# Fitting a nanobody to a DUF86 protein

The target is a DUF86 domain-containing protein from Bacillota. Its site is a mostly helical surface, with a few loop residues, that mixes hydrophobic, polar and charged side chains.

Target sequence: MVKREIVISRIDKLNEYINILKSVKKYDKKKYIDDPLIYGSSERFLHLSIECVLDIGNHVISDMRYRKPENDKDIFLVLYENKIINEKLKNNLCNMAGFRNILVYDYMKLDRGLVYDTINNNLKDIEAFVKIIVEYI

Starting nanobody sequence: EVQLVESGGGLVQPGGSLTLSCAASGSTSSILLTAWYRQAPGKKRELVAGIHFDGSTDYMDSVKGRFTISRDNAKNSVYLQMNSLRAEDTAVYYCAALGEIGGELPLYWGQGTLVTVSS

Predicted complex (target, then binder):
Amino acid sequence: MVKREIVISRIDKLNEYINILKSVKKYDKKKYIDDPLIYGSSERFLHLSIECVLDIGNHVISDMRYRKPENDKDIFLVLYENKIINEKLKNNLCNMAGFRNILVYDYMKLDRGLVYDTINNNLKDIEAFVKIIVEYI
Amino acid sequence: EVQLVESGGGLVQPGGSLTLSCAASGSTSSILLTAWYRQAPGKKRELVAGIHFDGSTDYMDSVKGRFTISRDNAKNSVYLQMNSLRAEDTAVYYCAALGEIGGELPLYWGQGTLVTVSS
């Protein structure tokens, strides 16, 4: 049984972060890269969004007693194996989990153009994940 | 809709300390990130330190270990504690904030406060 209260709380925070990140789409890439307050805040909210996705995935896996993931990317493989998400969404969320590590460990070498592209192109994958989880619980 | 007022600048000897204050008023619940910038004469304005809505902090390398950014939510104020000051820290320090209102990301600036580090 999925603990609905915990998952709903994580979804509420995730939706808040996603809405802020959508505001970034109003800036062109050059404006984004040139403004440390914009990219700094965006990097933080993207990092927190990915953490929420991982946390939600772990809660579903634990509550349903699926196999225990070996690492963050394995969370999405477990959800795929149990038919919670399709292969395309699994691949995109796995890529996003890898991207989170770059956001955390390599701030000075971070490719801000790539962060901008991720925000503009891949928020829909997070939204698709949320929709699936809401229907599941 | 956010107003930022800096204070605490002044003259200090090398090795000394100062605390800068940035008091925010208006729609302060919309603030995502508050930061201190500085601009020395003839130099580009540079980001010094920032504090995010969730309390997470970032610092430029040259100030790590010497400067501490903090927030008092009850007073809607952000502080920059500057220790072990050096002549190179002489600059006008600006408080800046990034908000989020209705899908827009407005940027607010304070007036600046002068810090002079000199014997």

All structures and binding outcomes here are computed rather than measured. Residues are numbered sequentially along each chain, not by an antibody scheme. Each round makes one substitution in the best design so far and is judged against it.

## The CDR2 and CDR3 loops

What is the call on Phe53Arg: keep, cut or indifferent? Cut, as predicted binding is far worse. In CDR2, the binder's Phe53 rests against target Tyr17, Phe45 and Leu48. With arginine, no reliable complex emerges, probably because a charged group suits this hydrophobic patch poorly.

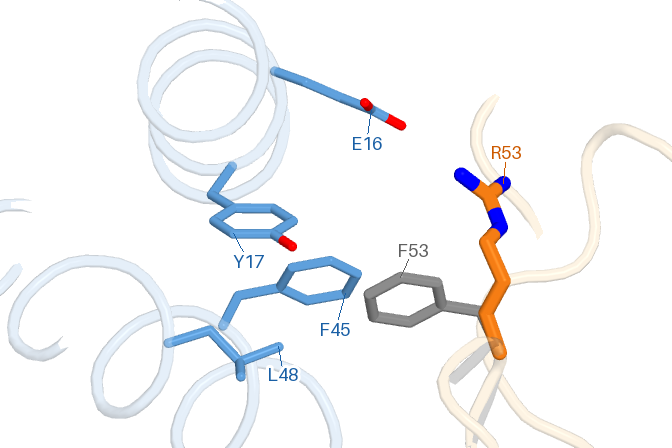
Phe53Arg laid onto the earlier pose, with the old side chain gray, the new one orange, and target Glu16, Tyr17, Phe45 and Leu48 blue. In every panel, a dashed line is a polar contact in that particular model; the discussion ignores those that don't recur across predictions.

Where does Gly103Lys stand relative to the best design so far? Far behind in predicted binding. The backbone of Gly103, in CDR3, hydrogen-bonds to target Ser23 and Lys26, whereas the variant cannot be placed with confidence. The loop may need glycine's small size or backbone freedom.

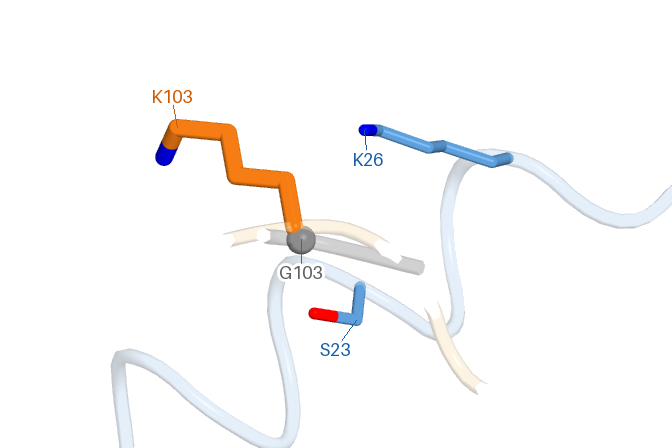
Gly103Lys laid onto the earlier pose, beside target Ser23 and Lys26.

Should we expect Leu98Asn to boost binding? No, expect a steep decline. Leu98 in CDR3 nestles against target Leu37 and Ile38. Asparagine leaves the docking uncertain, plausibly because its polar amide is a poor partner for these hydrocarbon side chains.

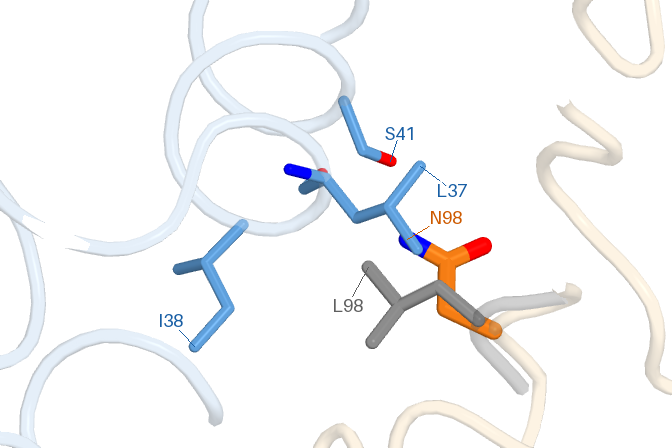
Leu98Asn laid onto the earlier pose, near target Leu37, Ile38 and Ser41.

Would switching to Gly103Asp improve our binder? No, it is a large predicted setback. Aspartate might seem to complement target Lys26, yet glycine's backbone hydrogen bonds give way to no dependable arrangement. Since both charges fail, space or loop shape is the likelier constraint.

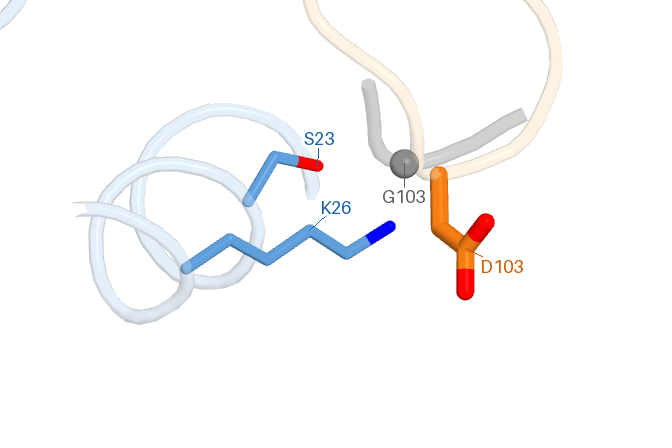
Gly103Asp beside target Ser23 and Lys26.

Does Leu98Ile help or harm binding? It is predicted to do great harm. Isoleucine is as large and greasy as the leucine that meets target Leu37 and Ile38, but yields no convincing complex. Shape apparently matters here as well as hydrophobicity.

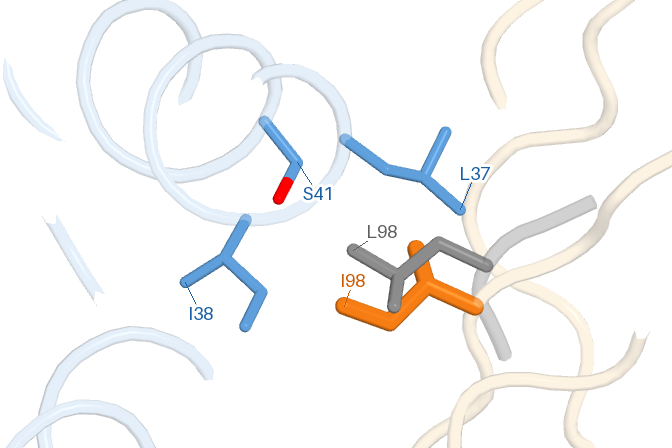
Leu98Ile with target Leu37, Ile38 and Ser41.

Is Ala96Met one to keep or cut? Cut, because modelled binding falls sharply. Ala96, at the base of CDR3, only grazes target Leu37, and the methionine variant has no trustworthy placement. That slight contact explains little, though added bulk might disturb the loop's footing.

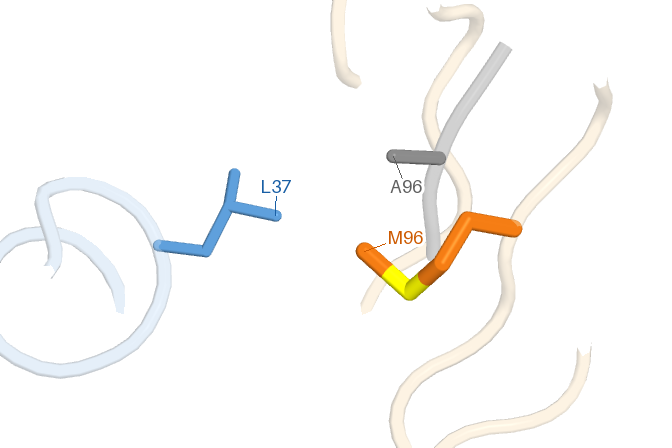
Ala96Met near target Leu37.

Does Phe53Asn land ahead of the best design so far, or behind? Far behind, by prediction. Without the ring that meets target Tyr17, Phe45 and Leu48, no clear binding mode remains. A neutral polar residue fails as arginine does, suggesting a need for hydrophobic surface.

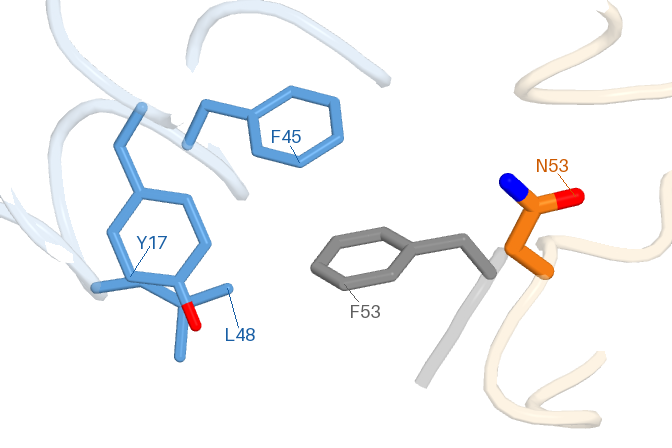
Phe53Asn with target Tyr17, Phe45 and Leu48.

## Along CDR3

Is Glu100Tyr likely to boost binding? Yes, a boost is predicted, and Tyr100 is carried forward. The binder's glutamate hydrogen-bonds to target Ser23, while tyrosine lies against target Ile20. Covering that hydrophobic side chain may be worth more than the polar contact it replaces.

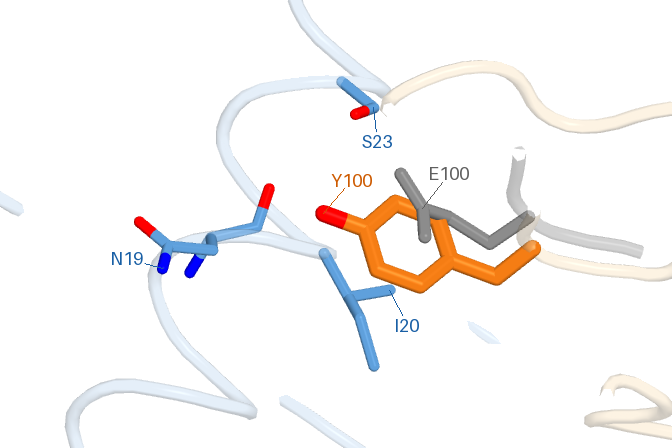
Glu100Tyr with target Asn19, Ile20 and Ser23.

Would adding Ala97Val improve this new design? No, the prediction is a setback. The binder's Ala97 just brushes target Leu37, but with valine the nanobody docks differently and position 97 meets target Leu114. A new contact need not be a gain when the whole binder shifts.

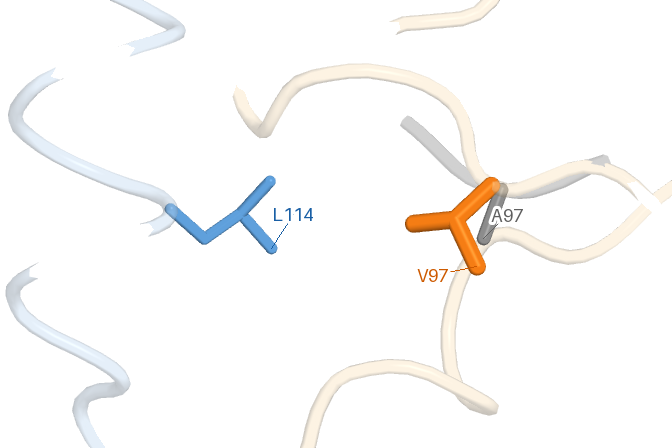
Ala97Val near target Leu114, with the old binder laid onto the new pose.

Put plainly, does Leu105Ile help or harm? It severely harms computed binding. The binder's Leu105 fits against target Ser23, Val24 and Tyr27, while the isoleucine variant finds no reliable position. Branching closer to the backbone may make the fit less comfortable.

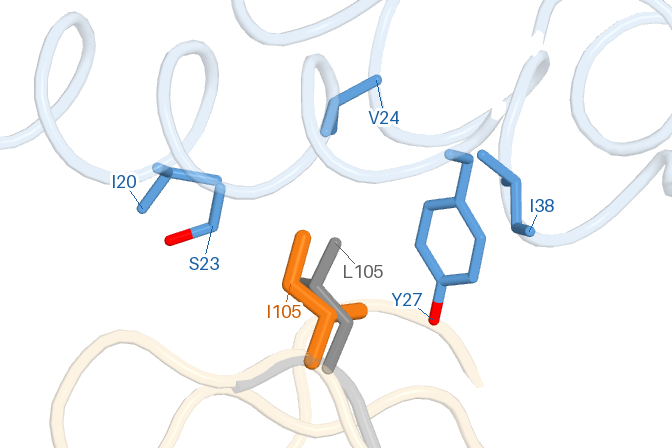
Leu105Ile among target Ile20, Ser23, Val24, Tyr27 and Ile38.

## CDR2 beside target Arg44 and Phe45

Do we keep Ser56Val or cut it? Keep it, as predicted binding improves, and Val56 joins Tyr100. The binder's serine sits against target Arg44, which valine only skims in this model. The contacts do not explain the gain.

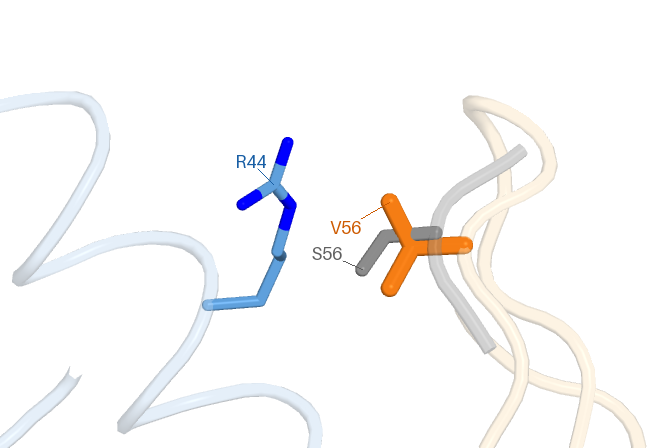
Ser56Val beside target Arg44.

Where does Phe53Trp stand against the best design so far? Behind it in modelled binding. At this stage the binder's Phe53 contacts target Phe45 and Leu48, and tryptophan retains only Phe45. An aromatic replacement seems more tolerable than a polar one, but the larger ring probably fits less well.

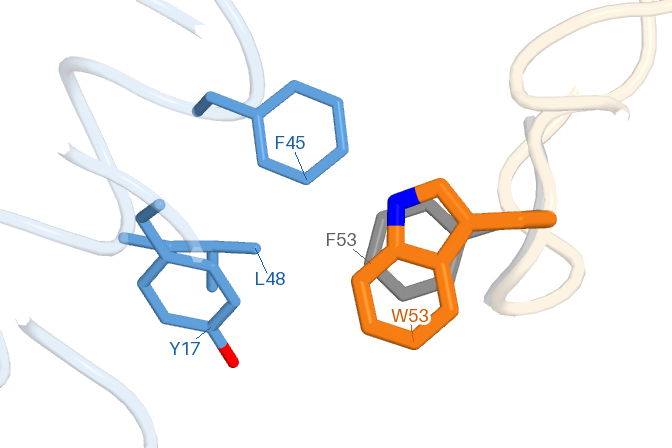
Phe53Trp with target Tyr17, Phe45 and Leu48.

Should we expect a boost from His52Asn? No, expect a large decline. The binder's His52 lies against target Gly40 and Arg44, and with asparagine the complex becomes uncertain. Asparagine can mimic some of histidine's hydrogen bonding, so the flat ring may be what matters.

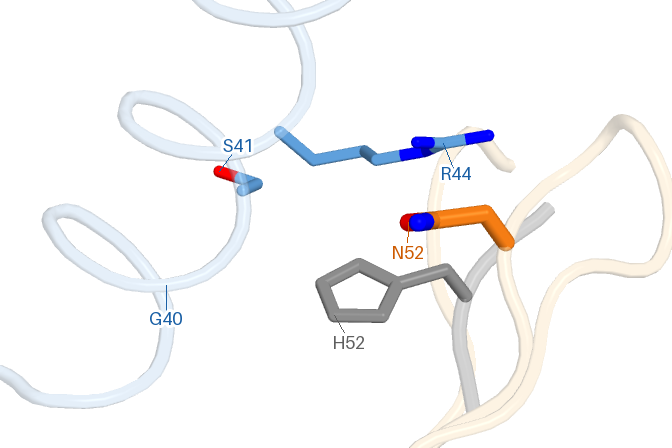
His52Asn with target Gly40, Ser41 and Arg44.

## The leucines of CDR3

Would Leu105Ile be an improvement now that Val56 is present? No, it is again a predicted setback, though a milder one. Like leucine, isoleucine here contacts target Ser23, Val24 and Tyr27 and makes a backbone hydrogen bond to Tyr27. Elsewhere, the binder's Leu33 trades target Gly40 for Ser41. These similar contacts leave the loss unexplained.

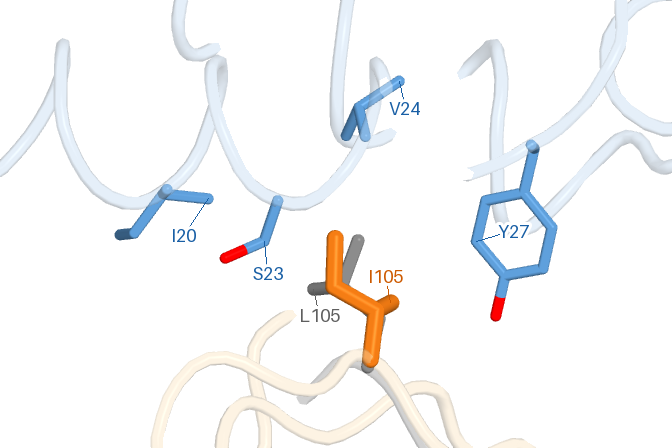
Leu105Ile with target Ile20, Ser23, Val24 and Tyr27.

Does Leu98Gly help or harm? It harms predicted binding greatly. Glycine removes the side chain that meets target Leu37 and Ile38, and no credible docking remains. Together with the asparagine and isoleucine rounds, this points to a need for leucine's particular shape.

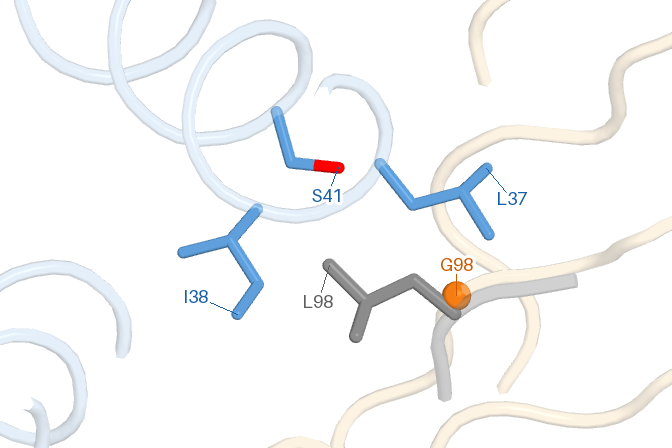
Leu98Gly with target Leu37, Ile38 and Ser41.

What is the call on Leu107Thr? Keep it, since computed binding improves. The binder's Leu107 leans on target Leu37, which threonine scarcely reaches. Meanwhile, binder Tyr100 gains a hydrogen bond to the backbone of target Asn19, and binder Leu105 gains contact with target Ile38. The smaller residue may let CDR3 settle more favorably.

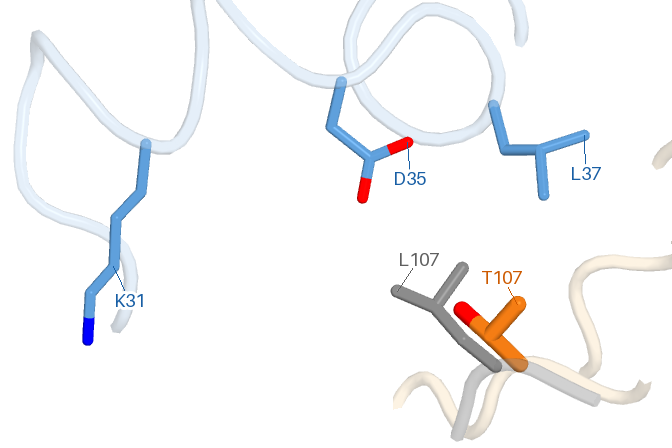
Leu107Thr with target Lys31, Asp35 and Leu37.

## The whole interface

The best design overall combines Glu100Tyr, Ser56Val and Leu107Thr. Its predicted binding is far better than that of the starting nanobody, and its interface is modelled with confidence.

Final sequence: EVQLVESGGGLVQPGGSLTLSCAASGSTSSILLTAWYRQAPGKKRELVAGIHFDGVTDYMDSVKGRFTISRDNAKNSVYLQMNSLRAEDTAVYYCAALGYIGGELPTYWGQGTLVTVSS

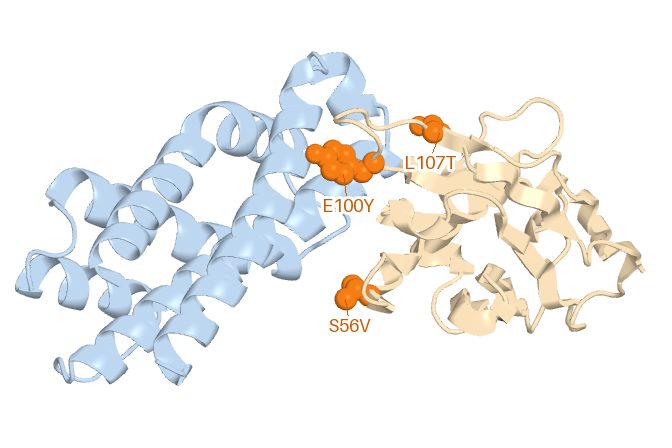
The final complex, with the target pale blue, the binder pale orange, and the side chains from Ser56Val, Glu100Tyr and Leu107Thr as orange spheres.

What does this target want from a binder? The predictions favor closely fitted hydrophobic side chains: phenylalanine at 53 against target Phe45 and Leu48, leucine at 98 against target Leu37 and Ile38, and leucine at 105 against target Val24 and Tyr27. They also favor histidine at 52 beside target Arg44, and glycine at 103 for backbone hydrogen bonds. Tyrosine is preferred to glutamate at 100, where it covers target Ile20, as are valine to serine at 56 and threonine to leucine at 107.

In the final model, binder Asp54 and Glu104 form salt bridges with target Arg44 and Lys26 respectively, and binder Leu32, Leu33, Tyr37 and Leu47 add packing, though no round tests these positions.

The predictions argue against polar residues at binder positions 53 and 98, charged side chains at 103, and extra bulk at 96 or 97. Even conservative substitutions deserve caution, since isoleucine at 98 or 105 and tryptophan at 53 all weaken predicted binding.